Antibody Fv variants against the Arabidopsis Costars family protein At4g33640

The binder covers a charged helical face of the Arabidopsis Costars family protein At4g33640, the strand that follows it, and a stretch near the C-terminus. All structures and binding outcomes here are computed, not measured.

Target sequence: MNVDEEIQKLEEEIHRLGSRQTDGSYKVTFGVLFNDDRCANIFEALVGTLRAAKKRKIVAFEGELLLQGVHDKVEITLRPTPPPPQAAAATAASS

Starting Fv: VH: QITLKESGPTLVKPTQTLTLTCTFSGFSLTYRLELISWIRQPPGKALEWLASIMGSGSNFYNPSLKSRLTVTKDTSKNQVVLTMTNMDPVDTATYYCARMELGRFDYWGQGTLVTVSS VL: DIQMTQSPSSLSTSVGDRVTITCRASQDINKSVAWYQQKPGKAPKLLIYDASKLQSGVASRFSGSGSGTDFTFTISSLQPEDVATYFCQQDNKFPITFGQGTKLEIK

Computed backbone of the complex, before any changes:
Amino acid sequence: MNVDEEIQKLEEEIHRLGSRQTDGSYKVTFGVLFNDDRCANIFEALVGTLRAAKKRKIVAFEGELLLQGVHDKVEITLRPTPPPPQAAAATAASS
Amino acid sequence: QITLKESGPTLVKPTQTLTLTCTFSGFSLTYRLELISWIRQPPGKALEWLASIMGSGSNFYNPSLKSRLTVTKDTSKNQVVLTMTNMDPVDTATYYCARMELGRFDYWGQGTLVTVSS
Amino acid sequence: DIQMTQSPSSLSTSVGDRVTITCRASQDINKSVAWYQQKPGKAPKLLIYDASKLQSGVASRFSGSGSGTDFTFTISSLQPEDVATYFCQQDNKFPITFGQGTKLEIK
């Protein structure tokens, strides 16, 4: 599985395991992801996938390190999926 | 116009496998915005979420029933299929498919009553 | 799993009255609550989402409020067509769970 496919699976697993916020984002702790049996079977290197997703601004988390047992409480935030285009409601001029 | 419709048997014997099909139109299953979900309601009782499926094929199951449930999709037919094994009289319920958008069910099928009886 | 406890289980009141139904979550779910109306033999209809936002096409006499664990659904002036069962639902976390329902009747 390449990095792009791993990031897509990561997004789906955070959606499954996380808690939805009112802005459409999802939050899950590193410990929950790391200890989940399904995630263990999907990801060869979960931390590497998380760092790649952070670099692409798909997820956010504090700090540079995610060590099992030390950073289990670090919160991983999955950014919301962009909404569909809205009907133009603003009357502000734009040219 | 968005529609969903459940189809399948209305009478199933105990131990048999139930297969229900949800046929939908007016929208496409997308990345994470729109999921098809199966929800059941025993007569006079609360709604119980069973399963959801994304456009990617990723699926989510009610943990209490996970060993008995399979949900799959056929994108070419705009269909989602629920399979529930080892049916029991307590599984008698109206089964709905519904569209889930951002955690809420904004469109529902009419439902199909499935009776599990000898 | 997040349990949603709804009260009262049934309510009988008069046309024009204010109706209040409550729902309590077993843990903090922020504002991740939806409210549904279900008439006999019909599928549920979404009325309120994100605790307080009115679904498109839904009458303004319906409203919702709350955050955290305690949520309230209100009909400001009961109409005859509002006779139904009402359910809360949390969408904070899988598995998705529903309240047991409140059956609303007119005296």

Binder residues carry H: (heavy chain) or L: (light chain), target residues have no prefix, and numbering is sequential along each chain. Each mutant is made from the running best, initially the starting Fv, and its edits carry forward only where stated.

The first mutant has tyrosine in place of H:Phe60, which rests against His15 and Arg16, and aspartate in place of L:Asn92, which shares a backbone hydrogen bond with Arg20. The pair is expected to weaken binding. No reliable pose emerges, and neither the added hydroxyl nor the added charge can be singled out.

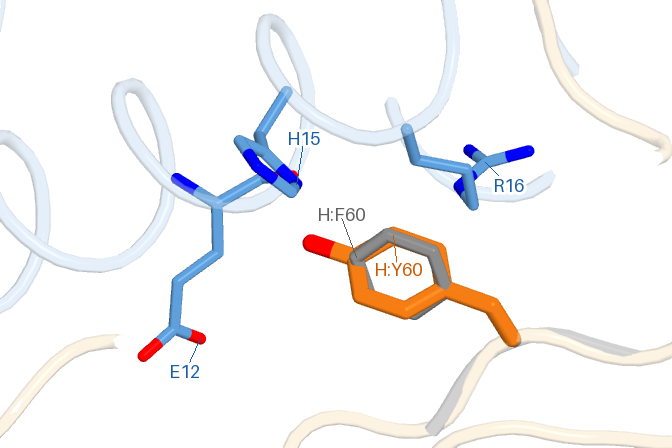
Tyrosine in place of H:Phe60 near Glu12, His15 and Arg16, with the old side chain gray, the new one orange and target residues blue. The close-ups each come from a single predicted structure, whose polar contacts are dashed; the text goes by what most predictions agree on, which may be fewer bonds.

Threonine in place of H:Arg32 shortens a CDR-H1 side chain that lies against His15 and hydrogen-bonds to Thr81. Against the running best, predicted binding is weaker. The binder's placement is uncertain, but threonine is probably too short to span both partners.

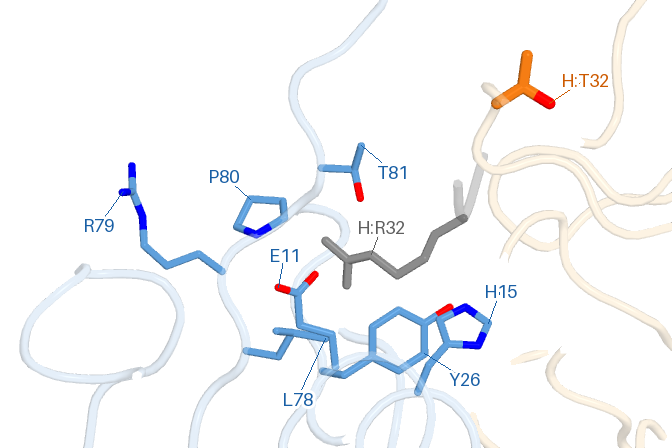
Threonine in place of H:Arg32, with Glu11, His15, Tyr26 and Thr81.

Phenylalanine in place of H:Tyr31, which grazes Thr81, comes with asparagine in place of L:Phe94, which grazes His15 and Arg16. These edits leave the modelled hold looser. No dependable complex forms, and the loss of either the hydroxyl at H:31 or the ring at L:94 could be responsible.

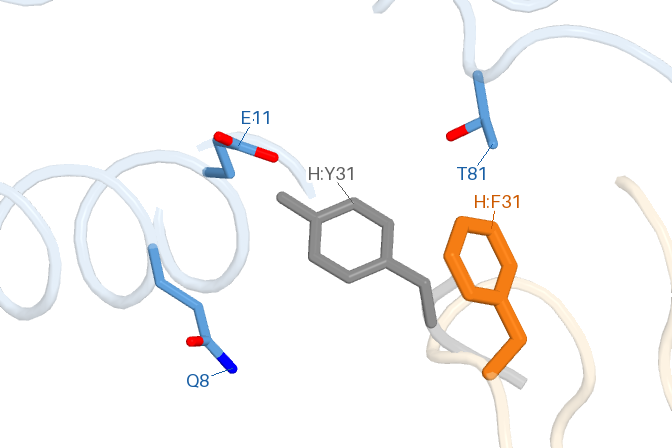
Phenylalanine in place of H:Tyr31, with Gln8, Glu11 and Thr81.

Arginine in place of L:Ser32 enlarges a CDR-L1 residue in faint contact with Arg20. Predicted affinity is compromised. The pose is unresolved, though a long, positive side chain could plausibly crowd and repel Arg20.

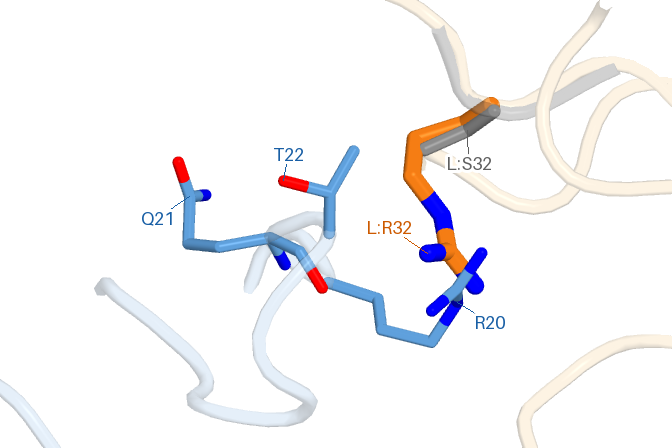
Arginine in place of L:Ser32, with Arg20, Gln21 and Thr22.

Tryptophan in place of L:Asp91 alters a CDR-L3 residue that holds Arg20 through a salt bridge and a backbone hydrogen bond. The computed effect is a looser hold. No clear pose results, and the lost charge or the added bulk may be the cause.

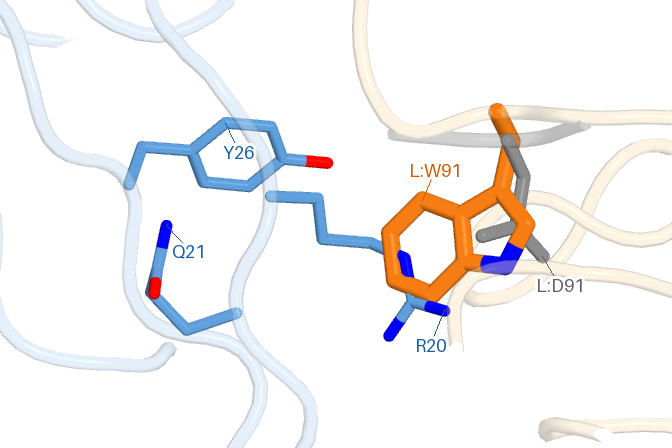
Tryptophan in place of L:Asp91, with Arg20, Gln21 and Tyr26.

Threonine in place of L:Asp91 makes the same partner of Arg20 neutral while keeping it small. This edit is expected to weaken binding. The pose is again uncertain. Since small and large neutral residues both fall short, the negative charge probably matters.

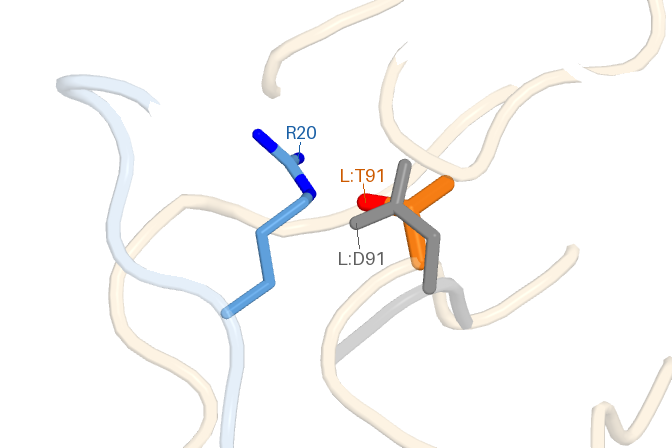
Threonine in place of L:Asp91, with Arg20.

Tryptophan in place of H:Tyr31 broadens the ring that only brushes Thr81. Predicted binding is stronger than for the running best, and the edit carries forward. H:Trp31 hydrogen-bonds to the Pro82 backbone and lies against Pro83 and Pro84, while H:Met54 gains contact with Glu12. The indole likely suits this stretch because it offers a wide face to the proline rings and an NH to a backbone carbonyl.

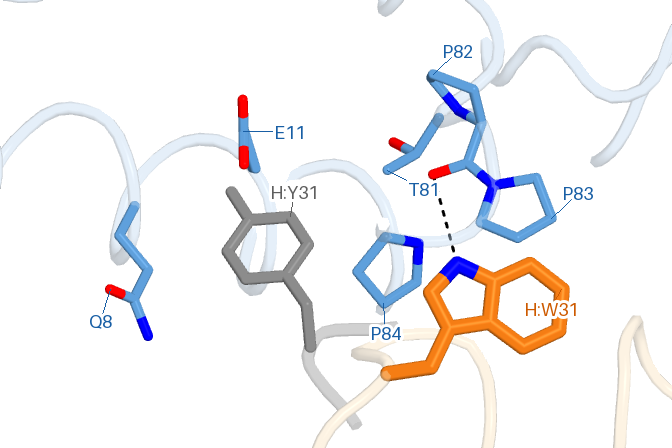
Tryptophan in place of H:Tyr31, with Thr81, Pro82, Pro83 and Pro84.

The next mutant has tyrosine in place of L:Asn92, which now touches Ser19 and hydrogen-bonds to the Arg20 backbone through both its main chain and its side chain. The edit leaves the modelled hold far looser. There is no trustworthy pose, although the ring may be hard to accommodate in this version of the binder.

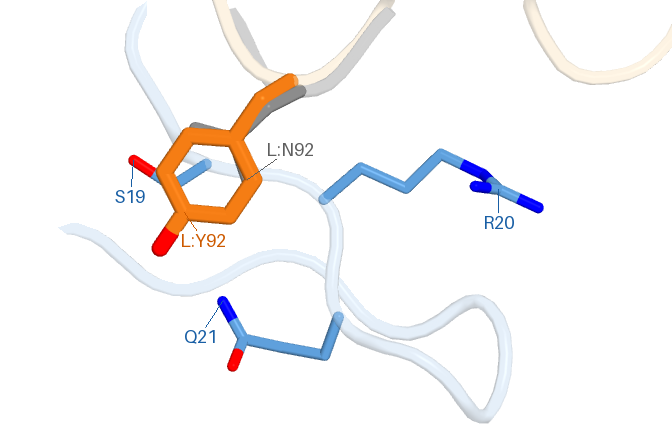
Tyrosine in place of L:Asn92, with Ser19, Arg20 and Gln21.

Threonine in place of L:Asn92 puts a small, branched residue at the same contact with Ser19 and Arg20. Predicted affinity is essentially unaltered. The binder adopts a different pose, with L:Thr92 against Ile42, so the tie does not show that threonine can do the job of asparagine.

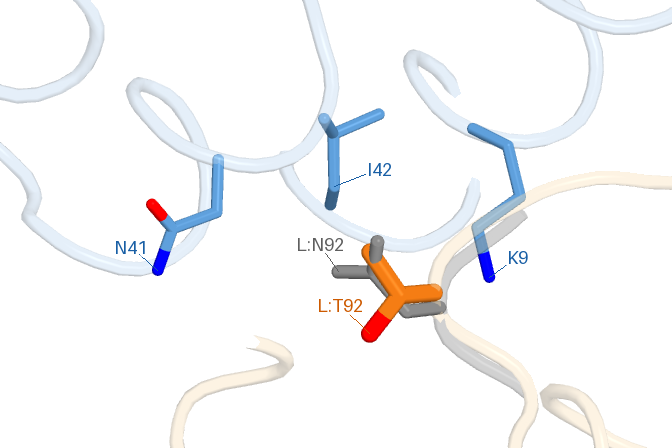
Threonine in place of L:Asn92, with Lys9, Asn41 and Ile42.

Asparagine in place of H:Arg32, which now forms a salt bridge with Glu11 and a hydrogen bond with Thr81, accompanies leucine in place of L:Asn92, beside Ser19 and Arg20. The computed effect is a much looser hold. No pose is well defined. Losing the salt bridge is a plausible cause, but the two edits cannot be separated.

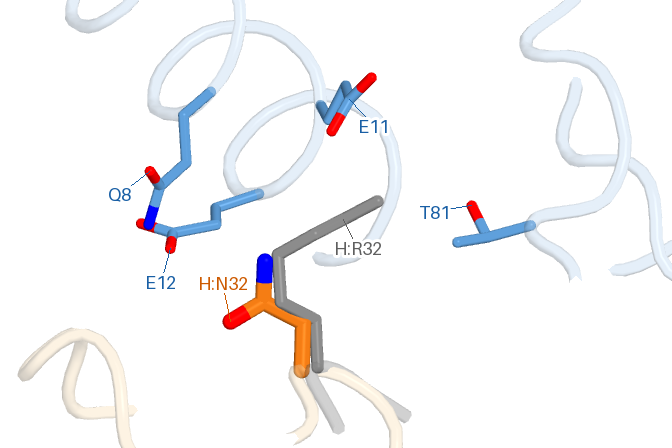
Asparagine in place of H:Arg32, with Gln8, Glu11, Glu12 and Thr81.

Leucine in place of H:Glu101, a CDR-H3 residue without consistent target contact, is combined with tyrosine in place of L:Asn92, the neighbor of Ser19 and Arg20. The pair is expected to improve binding greatly, and both edits carry forward. L:Tyr92 keeps the Ser19 contact and the main-chain bond to Arg20. Elsewhere, H:Leu33 reaches Tyr26 and L:Asp91 gains a backbone hydrogen bond to Arg20. Because the tyrosine alone fares badly, H:Leu101 makes the difference in this pairing. It has no stable target contact itself, so its effect may be indirect, and the contacts do not explain it.

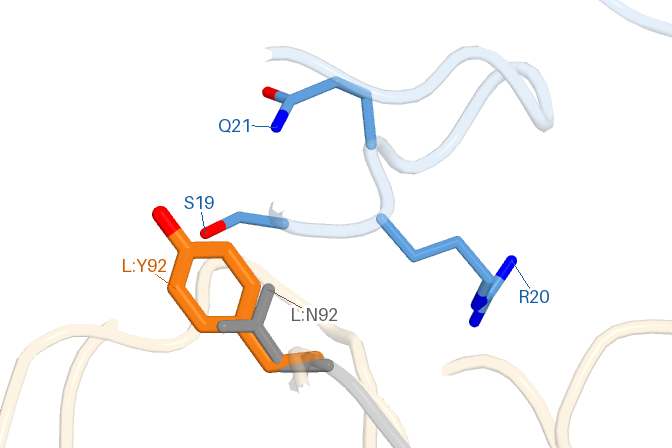
Tyrosine in place of L:Asn92, with Ser19, Arg20 and Gln21.

Histidine in place of H:Arg32, the salt-bridge partner of Glu11, comes with arginine in place of L:Tyr92, which meets Ser19 and Arg20. Against the running best, predicted binding is far weaker. The complex cannot be modelled reliably. A short, mostly neutral histidine may lose Glu11, and a new arginine may repel Arg20, but neither effect is isolated.

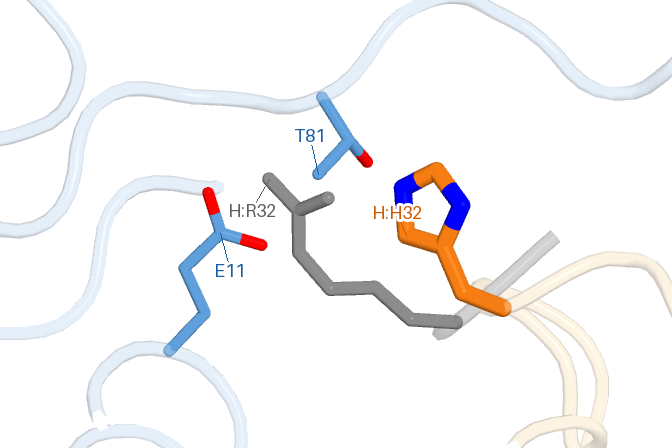
Histidine in place of H:Arg32, with Glu11 and Thr81.

Tyrosine in place of H:Met54 changes a CDR-H2 residue lying against Glu12 and His15. The edit leaves the modelled hold far tighter and carries forward. H:Tyr54 keeps both contacts and adds hydrogen bonds to the Glu12 backbone and to His15. The pose shifts: H:Leu35 meets His15, H:Leu102 meets Pro83, and L:Asn30 bonds to the Arg20 backbone. Meanwhile H:Leu33 leaves Tyr26, H:Phe60 leaves His15, and L:Asp91 loses its backbone bond to Arg20. Tyrosine probably suits this polar helix because it combines packing with hydrogen bonding.

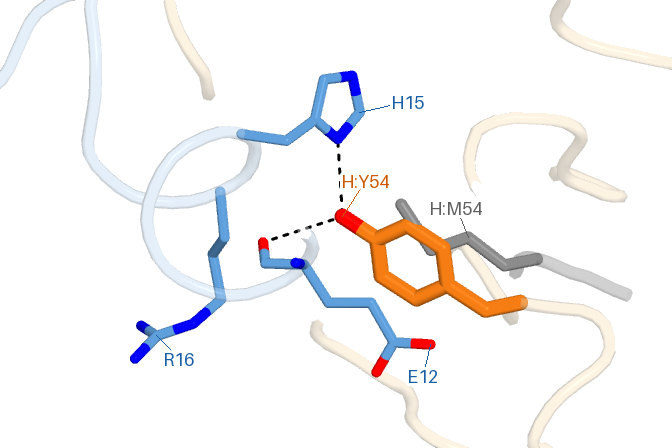
Tyrosine in place of H:Met54, with Glu12, His15 and Arg16.

Aspartate in place of L:Asn30 adds charge to a residue that bonds to the Arg20 backbone and touches Thr22. Predicted affinity is about the same. L:Asp30 hydrogen-bonds to Thr22 instead, L:Asp91 recovers its backbone bond to Arg20, and H:Ile2 touches Ala90. The exchanged contacts appear to balance.

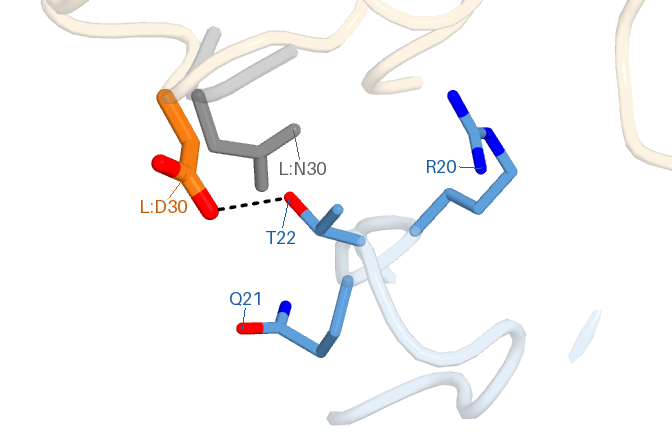
Aspartate in place of L:Asn30, with Arg20, Gln21 and Thr22.

Phenylalanine in place of L:Tyr92 removes the hydroxyl from a ring resting on Ser19 and Arg20. The computed hold is neither appreciably tighter nor looser. The Ser19 contact and the main-chain bond to Arg20 persist, suggesting that the hydroxyl contributes little.

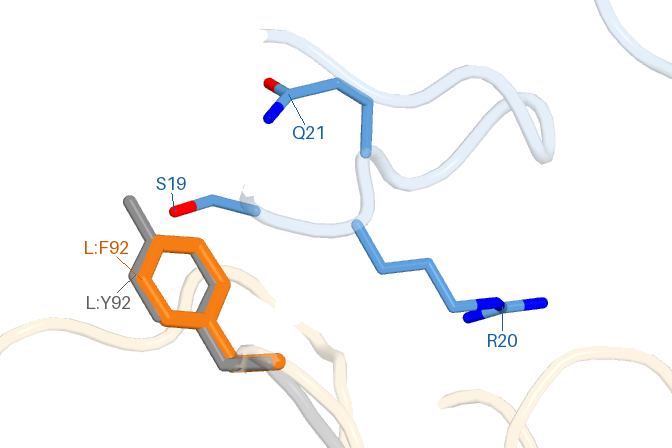
Phenylalanine in place of L:Tyr92, with Ser19, Arg20 and Gln21.

Glutamate in place of L:Asp50 lengthens a CDR-L2 side chain that forms a salt bridge with Arg20. The edit is expected to leave binding about as is. L:Glu50 keeps that bridge while L:Asp91 loses its own, so either acid seems acceptable at L:50.

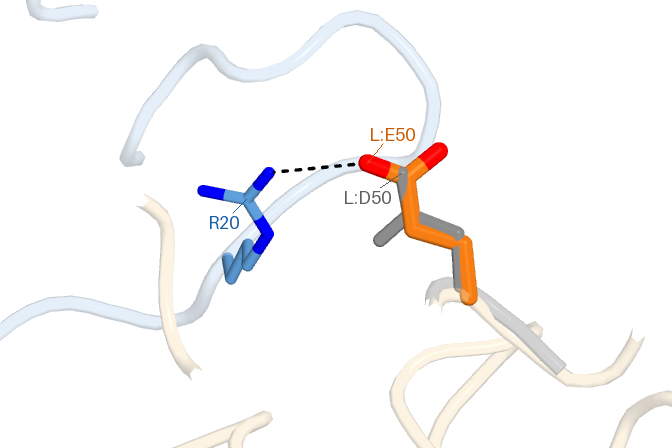
Glutamate in place of L:Asp50, with Arg20.

Aspartate in place of H:Leu101 puts an acid at a position that now touches Pro83. Predicted binding is roughly equivalent to that of the running best. The pose shifts, with H:Asp101 touching Pro84, H:Leu33 gaining Glu11 and Glu12, and H:Leu102 losing Pro83. This tolerance suggests that the earlier benefit of leucine is not simply the removal of a negative charge.

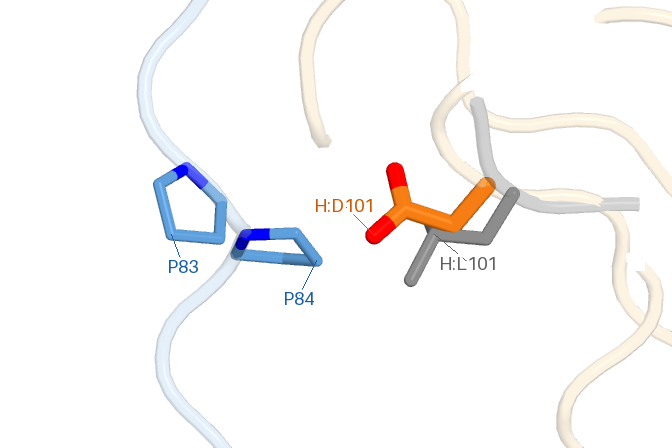
Aspartate in place of H:Leu101, with Pro83 and Pro84.

The best design overall carries H:Trp31, H:Tyr54, H:Leu101 and L:Tyr92. Its interface is modelled with confidence, and its predicted binding is far stronger than that of the starting Fv.

Final Fv: VH: QITLKESGPTLVKPTQTLTLTCTFSGFSLTWRLELISWIRQPPGKALEWLASIYGSGSNFYNPSLKSRLTVTKDTSKNQVVLTMTNMDPVDTATYYCARMLLGRFDYWGQGTLVTVSS VL: DIQMTQSPSSLSTSVGDRVTITCRASQDINKSVAWYQQKPGKAPKLLIYDASKLQSGVASRFSGSGSGTDFTFTISSLQPEDVATYFCQQDYKFPITFGQGTKLEIK

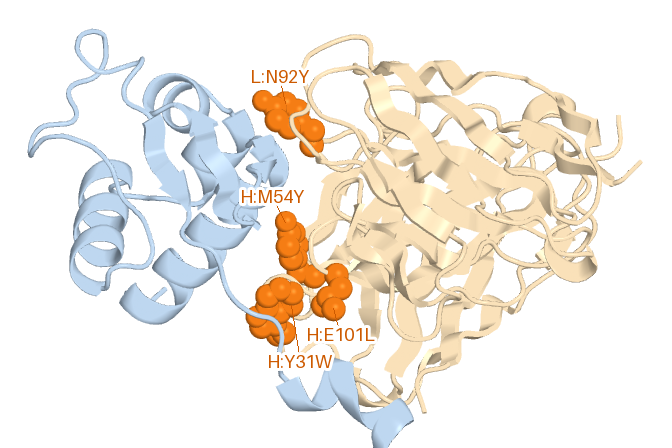
The final complex, with the target pale blue, the binder pale orange and the side chains that differ from the start as orange spheres.

The predictions favor a binder that engages three patches. On the helix, they favor tyrosine at H:54 to pack and hydrogen-bond at Glu12 and His15, and arginine at H:32 to pair with Glu11. H:Ser56 and H:Ser58 add hydrogen bonds to Glu12, while H:Leu33, H:Leu35, H:Phe60 and L:Phe94 cover His15 and Arg16. Along Thr81 to Pro84, they favor the broad ring of tryptophan at H:31. Around Arg20, they favor acids at L:50 and L:91 and a main-chain hydrogen bond from L:92, where tyrosine or phenylalanine serves once H:Glu101 is replaced.

The predictions argue against shortening H:Arg32, neutralizing L:Asp91, placing arginine beside Arg20 at L:32, and introducing L:Tyr92 while H:Glu101 remains.